# Substitutions in a minibinder against an iron-containing alcohol dehydrogenase

The target was an iron-containing alcohol dehydrogenase from Enterobacteriaceae, possibly one domain of it, and the binder had 81 residues. Nothing here rests on binding measurements: every structure and effect was predicted.

Target sequence: MAIGQEITALYGIDHARTLAIVMPALWRLCKKEKAEKLAQYGARVWNIPESDSEKMADEAINATVEFFEQMGVKTRLSDYGLGAEDISAVIGKLKEHGHIALGEHGKITAEVAETILNMAL

Starting binder sequence: NPALEYPQSIKASGNIALALVLVVVLWKVILEAPPGMSDKEIEAKAKDTKAEGKRVAKELGGVSDKEVDEMVELFKNTLQP

Folding the sequences together gives this model.
Amino acid sequence: MAIGQEITALYGIDHARTLAIVMPALWRLCKKEKAEKLAQYGARVWNIPESDSEKMADEAINATVEFFEQMGVKTRLSDYGLGAEDISAVIGKLKEHGHIALGEHGKITAEVAETILNMAL
Amino acid sequence: NPALEYPQSIKASGNIALALVLVVVLWKVILEAPPGMSDKEIEAKAKDTKAEGKRVAKELGGVSDKEVDEMVELFKNTLQP
Repeated sequence: MAIGQEITALYGIDHARTLAIVMPALWRLCKKEKAEKLAQYGARVWNIPESDSEKMADEAINATVEFFEQMGVKTRLSDYGLGAEDISAVIGKLKEHGHIALGEHGKITAEVAETILNMAL
Repeated sequence: NPALEYPQSIKASGNIALALVLVVVLWKVILEAPPGMSDKEIEAKAKDTKAEGKRVAKELGGVSDKEVDEMVELFKNTLQP
């Protein structure tokens, strides 16, 4: 994922750890599109008894975040001392690379990435 | 939170490296999986996810090939209808 790779490049955070920051926010952003898959995940992995797909997706994401936190894997930019200025730096790098790689193959716009990063703050 | 119920294989390990392998596996399985995958596509995706999980496990240490296999199998079954 390009967002996680830029965080690693700028701040030296392990790529897997950057996925634990970005992935929950991305899932929340894509929740409606991924609701059935996330609900299936929540039911089968976390045994969540919720029947509403979007609510189940929320609970599945929350359970995943809580599991990472219990294992000592932080899920927030602020947990690494990163704030709004660091989001701006990441967006600046994505715009630089996204300008070169924009188009149908560019999966996330700078605006979507900013939304994701603010959700992960 | 002890109120949450964890899968058996995940409960057996509290290792940070295992949690990071799980993040990679979850990312590949949930975020990148196409909708409506056939059994052959699920198996191909599971093989690709296993290879990536084992690569990360070697870099992080503390997670065996067996543990990666068990996690991927659990999440492969999540993709089935």

## The site

The site was mostly helical and largely nonpolar. The binder's first helix lay against target Val45, Trp46, Ala63, Phe67 and Gln70. Its second helix covered a surface that included target Leu19, Ala20, Met23, Trp27, Tyr41, Phe68 and Met71. Near its C-terminus, the binder's backbone formed hydrogen bonds with target Gln40 and Arg44.

Each variant was built on, and compared with, the best design so far, called the reference. Initially this was the starting binder. Substitutions always refer to the binder.

## p.Pro7Gly

The p.Pro7Gly substitution was flagged for a large predicted loss of affinity. In the binder's first helix, Pro7 had rested against target Val45 and Trp46, whereas the variant could not be placed reliably. Glycine offers no side chain to cover that surface and loosens the backbone, and either effect may have contributed.

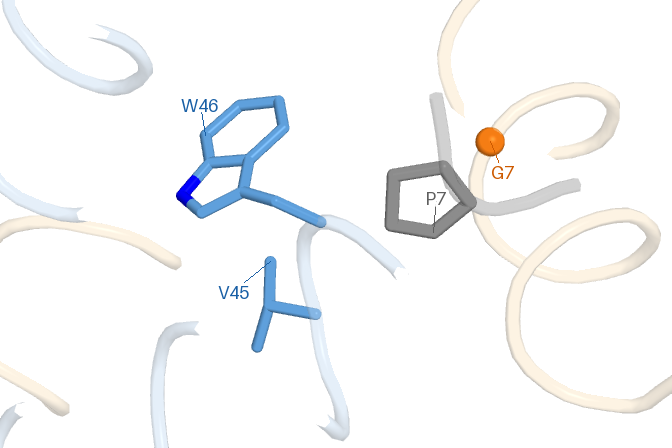
The p.Pro7Gly substitution beside target Val45 and Trp46, with the old side chain gray, the new one orange and target residues blue, as in all close-ups. The close-ups each come from a single predicted structure, whose polar contacts are dashed; the text follows the consensus of the predictions, so the two can differ.

## p.Leu4Phe

Introducing p.Leu4Phe greatly weakened predicted binding. Binder Leu4, also in the first helix, had touched target Ala63, but no dependable complex emerged with phenylalanine. Both residues are hydrophobic, so the larger, rigid ring was perhaps the wrong shape for the space.

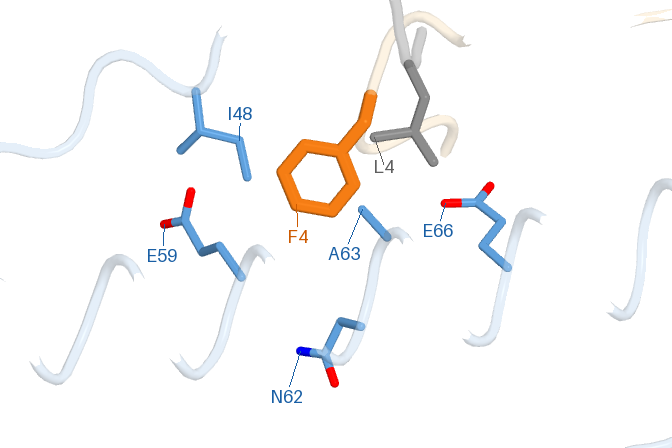
The p.Leu4Phe substitution with target Ile48, Glu59, Asn62, Ala63 and Glu66.

## p.Val23Thr

Carrying p.Val23Thr, the binder was severely impaired in modelled binding, and its position became uncertain. Val23, in its second helix, had nestled among target Leu19, Ala20 and Phe68. Threonine has nearly the same shape but exchanges a methyl for a hydroxyl, which would be costly to bury without a hydrogen-bond partner.

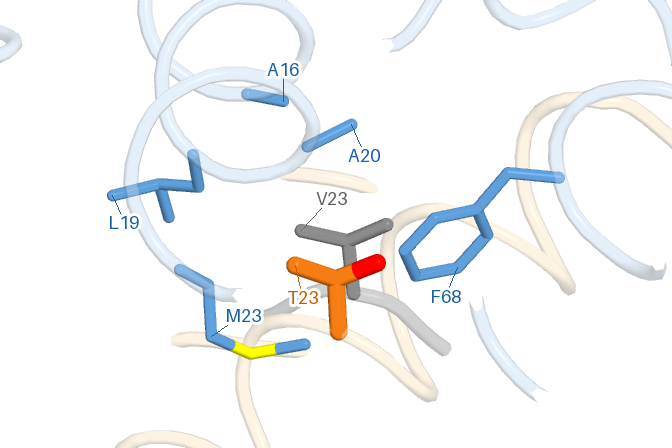
The p.Val23Thr substitution with target Ala16, Leu19, Ala20, Met23 and Phe68.

## p.Tyr6Asn

For the p.Tyr6Asn variant, predicted affinity fell far below that of the reference. Tyr6 in the binder's first helix had lain against target Trp46, Phe67 and Gln70, and the variant had no well-defined binding mode. A short, polar amide probably could not replace a broad ring on this aromatic patch.

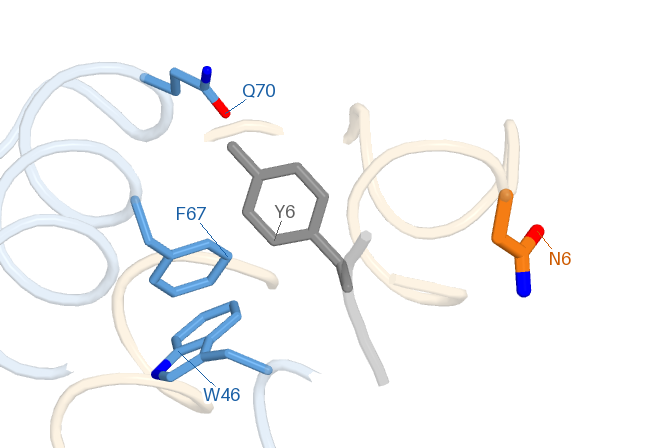
The p.Tyr6Asn variant laid onto the earlier design's pose, with target Trp46, Phe67 and Gln70.

## p.Leu20Tyr

A large predicted affinity loss was flagged for p.Leu20Tyr. Binder Leu20, in the second helix, had contacted target Ala16, Arg17 and Val73. With tyrosine, no arrangement of the two proteins was convincing, possibly because the stiff ring could not fit where leucine had.

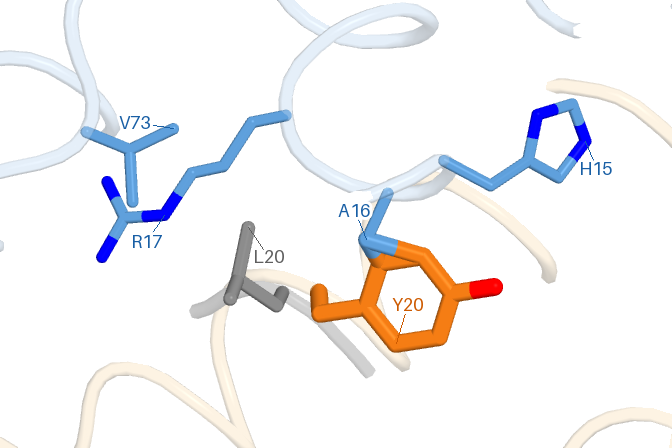
The p.Leu20Tyr substitution with target His15, Ala16, Arg17 and Val73.

## p.Val23Leu

The p.Val23Leu substitution was predicted to weaken binding sharply. Leucine kept valine's contacts with target Leu19, Ala20 and Phe68 and also reached Met23. Farther away, the backbone of binder Thr78 lost its hydrogen bond to target Arg44 and gained one to Lys37. Together with the threonine variant, this suggested that position 23 needed both the size and the nonpolar character of valine.

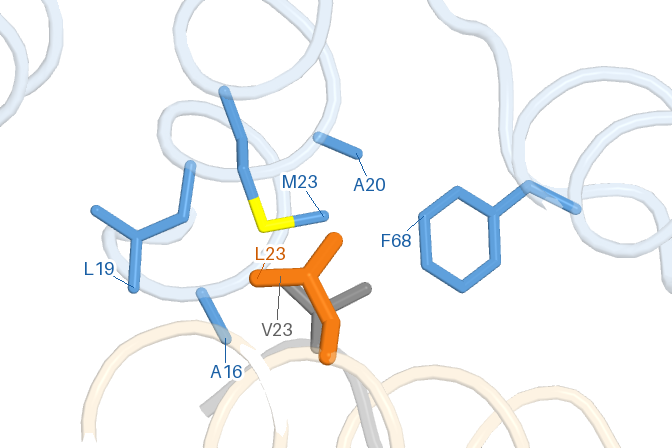
The p.Val23Leu substitution with target Ala16, Leu19, Ala20, Met23 and Phe68.

## p.Ala33Lys

With p.Ala33Lys, the binder was much poorer in computed binding. Ala33, in a binder loop, had only grazed target Lys34 and Lys37, and the new lysine found no lasting partner. Binder Leu31 lost its backbone hydrogen bond to target Lys34. Elsewhere, binder Ile16 met target Val73, and binder Glu59 approached the similarly charged target Asp14. Repulsion from the target's lysines may have disturbed the loop.

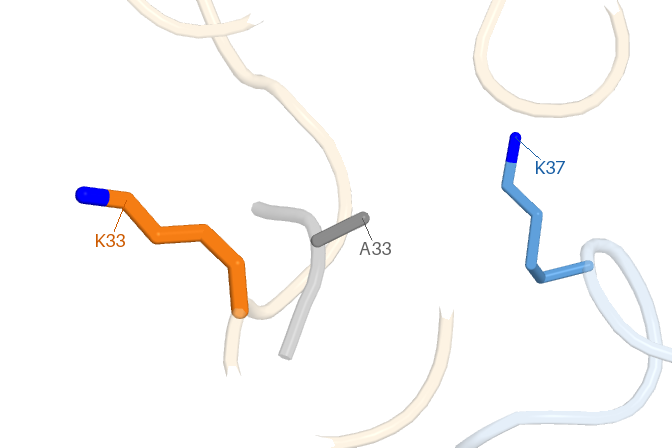
The p.Ala33Lys substitution with target Lys37.

## p.Leu26Ile

For the p.Leu26Ile variant, predicted affinity rose greatly, and it became the reference. In the binder's second helix, Leu26 had touched target Met23, Trp27, Tyr41 and Phe68; isoleucine kept Met23 and Trp27 in this model.

The first helix made new contacts: binder Leu4 with target Asn47, Pro7 with target Phe67, and Lys11 with target Gln70 through a hydrogen bond. Binder Tyr6, Ile30 and Phe75 lost touch with target Trp46, Leu38 and Tyr41, respectively. Moving the side-chain branch closer to the backbone may have let the whole binder settle more favorably.

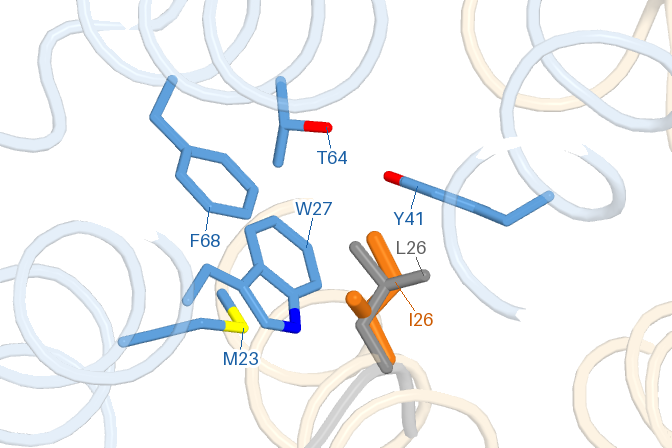
The p.Leu26Ile substitution with target Met23, Trp27, Tyr41, Thr64 and Phe68.

## p.Leu22Arg

The flag on p.Leu22Arg was a large predicted drop in affinity. Like leucine, arginine at this second-helix position lay against target Phe67. However, binder Pro7 and Ile10 lost that ring and binder Leu4 left target Asn47, although binder Tyr6 regained target Trp46. A long, charged side chain probably disrupted the nonpolar cluster around target Phe67.

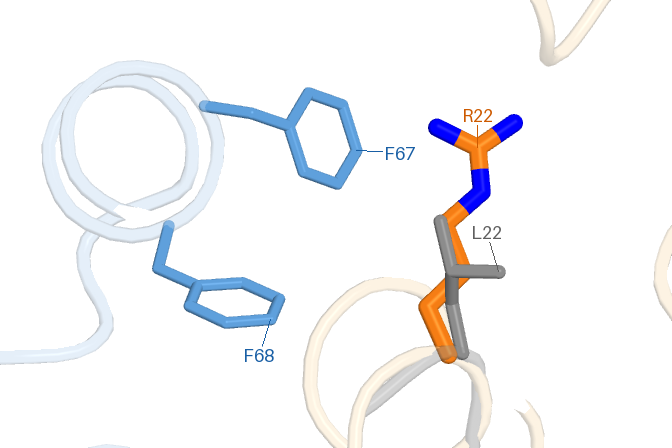
The p.Leu22Arg substitution with target Phe67 and Phe68.

## p.Ala19Met and p.Glu52Pro

Together, p.Ala19Met and p.Glu52Pro greatly weakened predicted binding and left the binder's placement unresolved. Ala19 in its second helix had touched target Met71, while Glu52 in its third had only brushed target His15. Methionine may have crowded the interface, or proline may have distorted its helix, but this variant could not separate the two.

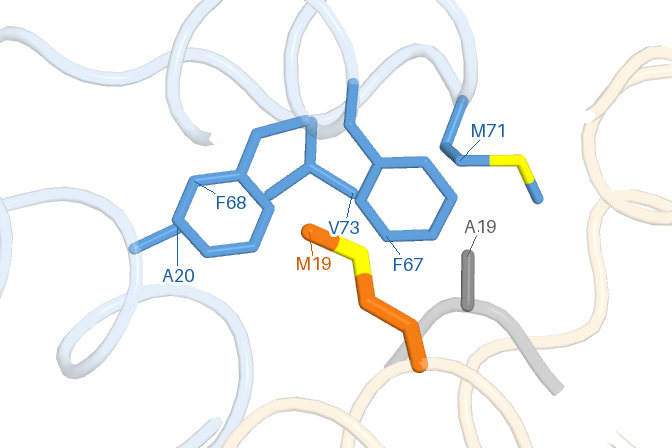
The p.Ala19Met substitution with target Ala20, Phe67, Phe68, Met71 and Val73.

## p.Ala3Arg and p.Gln8Asn

Carrying p.Ala3Arg and p.Gln8Asn, the binder was impaired in predicted binding. Both positions lay in its first helix, at the margin of the interface. Ala3 had skimmed target Arg44 and Val45, whereas arginine skimmed target Asn47. Gln8 had lightly touched target Trp46, whereas asparagine made no persistent contact. Such faint contacts did not explain the loss or assign it to either substitution.

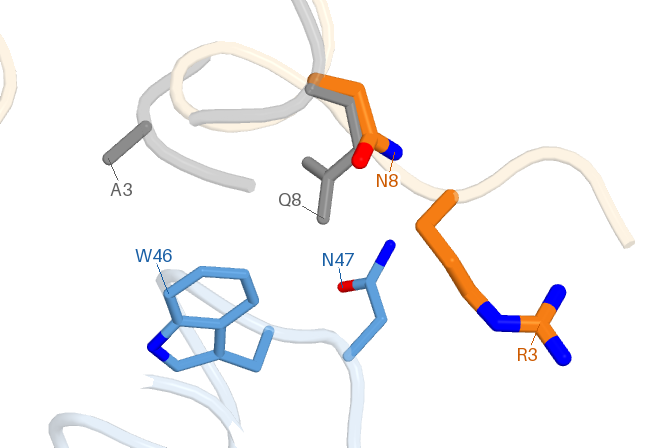
The p.Ala3Arg and p.Gln8Asn substitutions with target Trp46 and Asn47, the old binder laid onto the new pose.

## p.Glu52Leu

For the p.Glu52Leu variant, computed affinity fell steeply. Leucine gave up the glutamate's marginal contact with target His15, while binder Phe75 regained target Tyr41. These small shifts did not account for so large an effect. Both variants that removed Glu52 fared badly, so it may have helped the binder's fold or charge balance.

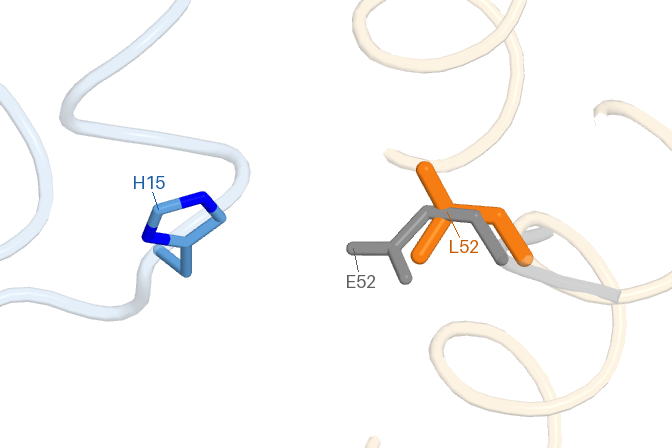
The p.Glu52Leu substitution with target His15.

## p.Ile26Tyr

The p.Ile26Tyr substitution drew a flag for a major predicted affinity loss. Binder Ile26 had fitted against target Met23 and Trp27, but tyrosine yielded no trustworthy complex. A space that accepted leucine and favored isoleucine was probably too tight for a ring bearing a polar hydroxyl.

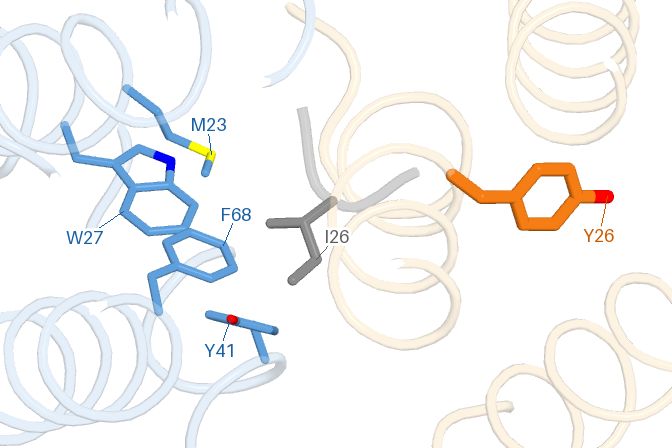
The p.Ile26Tyr variant laid onto the earlier design's pose, with target Met23, Trp27, Tyr41 and Phe68.

## p.Pro7Leu and p.Lys11Arg

The combination of p.Pro7Leu and p.Lys11Arg strengthened predicted binding, and this variant became the reference, retaining Ile26. Binder Leu7 kept proline's contacts with target Trp46 and Phe67 but not Val45, which binder Ala3 now touched. Arg11, like the lysine before it, hydrogen-bonded to target Gln70 and lay against Gln70 and Met71. Binder Asn1 gained packing and a hydrogen bond with target Asn47.

Leucine suits both a helix and an aromatic surface, while arginine offers more hydrogen-bond donors than lysine. Either or both could have produced the gain.

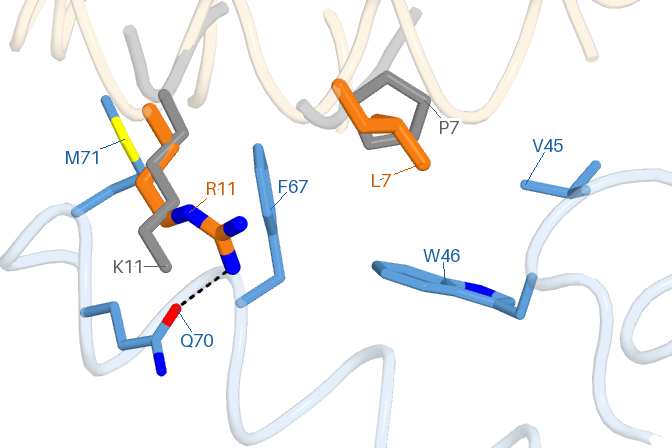
The p.Lys11Arg and p.Pro7Leu substitutions with target Val45, Trp46, Phe67, Gln70 and Met71.

## p.Leu7Arg

Bearing p.Leu7Arg, the binder was heavily impaired in modelled binding. Arginine still reached target Trp46 and Phe67, but binder Asn1 lost its packing and hydrogen bond with target Asn47. Considered alongside glycine, proline and leucine, this suggested that position 7 needed a side chain that covered the aromatic patch without bringing a charge.

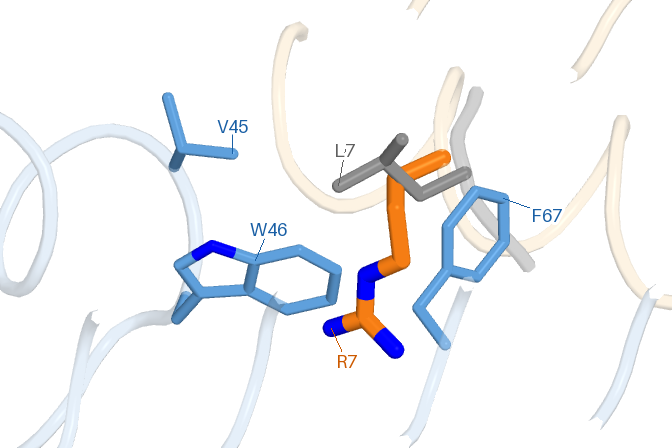
The p.Leu7Arg substitution with target Val45, Trp46 and Phe67.

## p.Leu20Arg and p.Thr78Gln

For the variant with p.Leu20Arg and p.Thr78Gln, predicted affinity stayed roughly level, and the reference was kept. Binder Arg20 gave up leucine's contacts with target Ala16 and Val73 and formed a salt bridge with target Asp14, while remaining against the similarly charged Arg17. In the binder's fourth helix, Thr78 had made a backbone hydrogen bond to target Lys37; glutamine instead leaned on target Arg44 and Val45. Binder Glu52 gained a hydrogen bond to target His15.

Gains and losses may have cancelled. Unlike tyrosine, flexible arginine could perhaps bend toward the polar rim of the site.

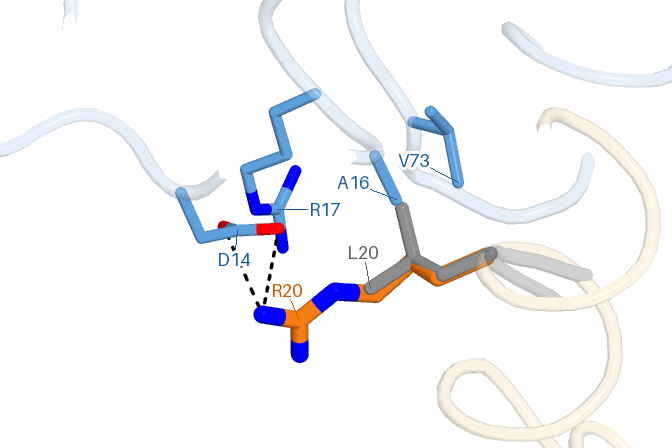
The p.Leu20Arg substitution with target Asp14, Ala16, Arg17 and Val73.

## p.Leu4Ser

A predicted affinity loss was flagged for p.Leu4Ser. Binder Leu4 had by now been resting on target Trp46 and Asn47, and serine replaced this with a hydrogen bond to Asn47. Binder Leu7 gained target Val45, and binder Thr78 a backbone hydrogen bond to target Gln40. These apparently did not repay the lost nonpolar cover. Given the phenylalanine result, a medium-sized aliphatic residue seemed to suit position 4.

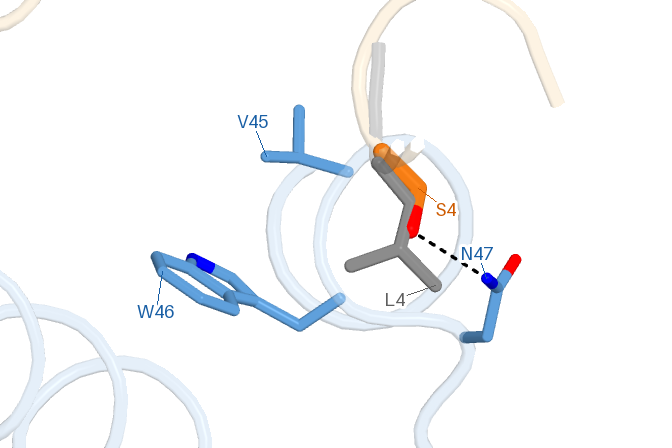
The p.Leu4Ser substitution with target Val45, Trp46 and Asn47.

## p.Asn1Gln

The p.Asn1Gln substitution left predicted binding essentially unchanged and was not carried forward. At the binder's N-terminus, asparagine had hydrogen-bonded to target Asn47 and the backbone of Arg44. Glutamine lost those bonds but stayed against Asn47. Hydrogen bonds at an exposed chain end compete with water and probably added little here.

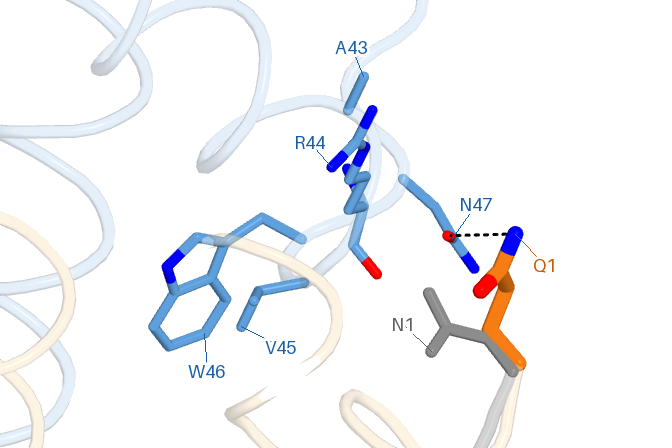
The p.Asn1Gln substitution with target Ala43, Arg44, Val45, Trp46 and Asn47.

## p.Asn15Arg

With p.Asn15Arg, the binder was far weaker than the reference in predicted binding. Asn15, in the loop between its first two helices, had scarcely reached target Met71, whereas arginine settled against it. Binder Arg11 lost both Met71 and its hydrogen bond to target Gln70, and binder Leu22 lost target Phe68. The new arginine may have displaced Arg11 through crowding or charge repulsion.

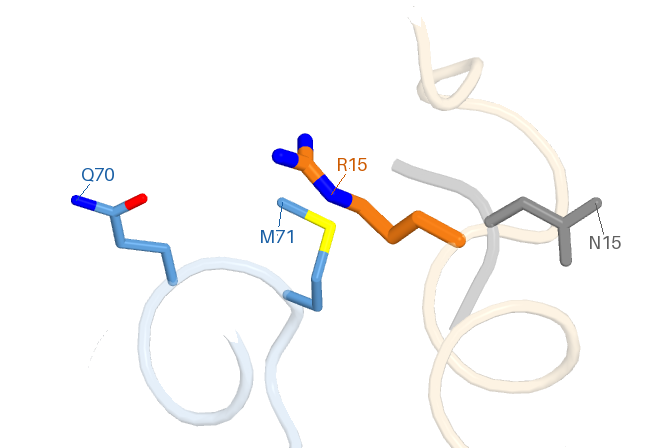
The p.Asn15Arg substitution with target Gln70 and Met71.

## The resulting design

The best design overall carried p.Leu26Ile, p.Pro7Leu and p.Lys11Arg. It was predicted to bind far better than the starting binder, and its interface was modelled with confidence.

Final binder sequence: NPALEYLQSIRASGNIALALVLVVVIWKVILEAPPGMSDKEIEAKAKDTKAEGKRVAKELGGVSDKEVDEMVELFKNTLQP

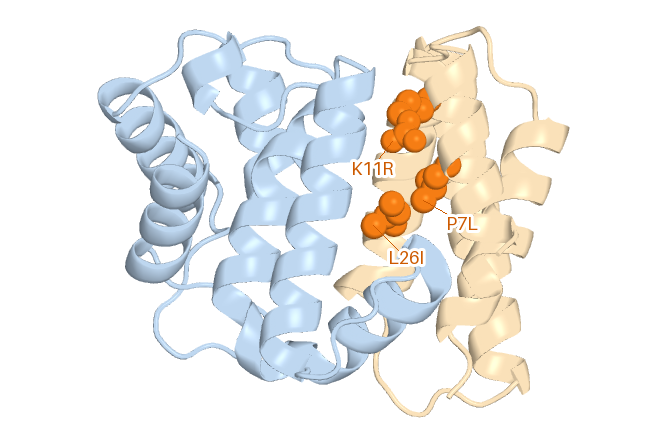
The whole final complex, with the target pale blue, the binder pale orange and the side chains that differ from the start as orange spheres.

## What this target wants from a binder

The predictions favored closely fitted nonpolar side chains on the second helix: Val23 against target Leu19, Ala20 and Phe68, Ile26 against target Met23, Trp27 and Phe68, and Leu22 against target Phe67 and Phe68. Binder Trp27, Ile30 and Leu31 extended this surface, and the C-terminal backbone bonded to target Lys37, Gln40 and Arg44, although the value of these contacts was not isolated.

On the first helix, the predictions favored leucine at position 4 and the tyrosine at position 6 over asparagine. They also favored Leu7 on target Trp46 and Phe67 as a pair with Arg11 at target Gln70 and Met71. The edges offered some freedom: glutamine was tolerated at position 1, as was Arg20 together with Gln78.

The models argued against new aromatic rings at binder positions 4, 20 and 26, extra bulk or polarity at 23, small residues at 4 and 7, and positive charge at 7, 15, 22 and 33. They also favored keeping Glu52, despite its marginal contact. Throughout, fit and chemical match appeared to matter more to predicted affinity than simply adding contacts.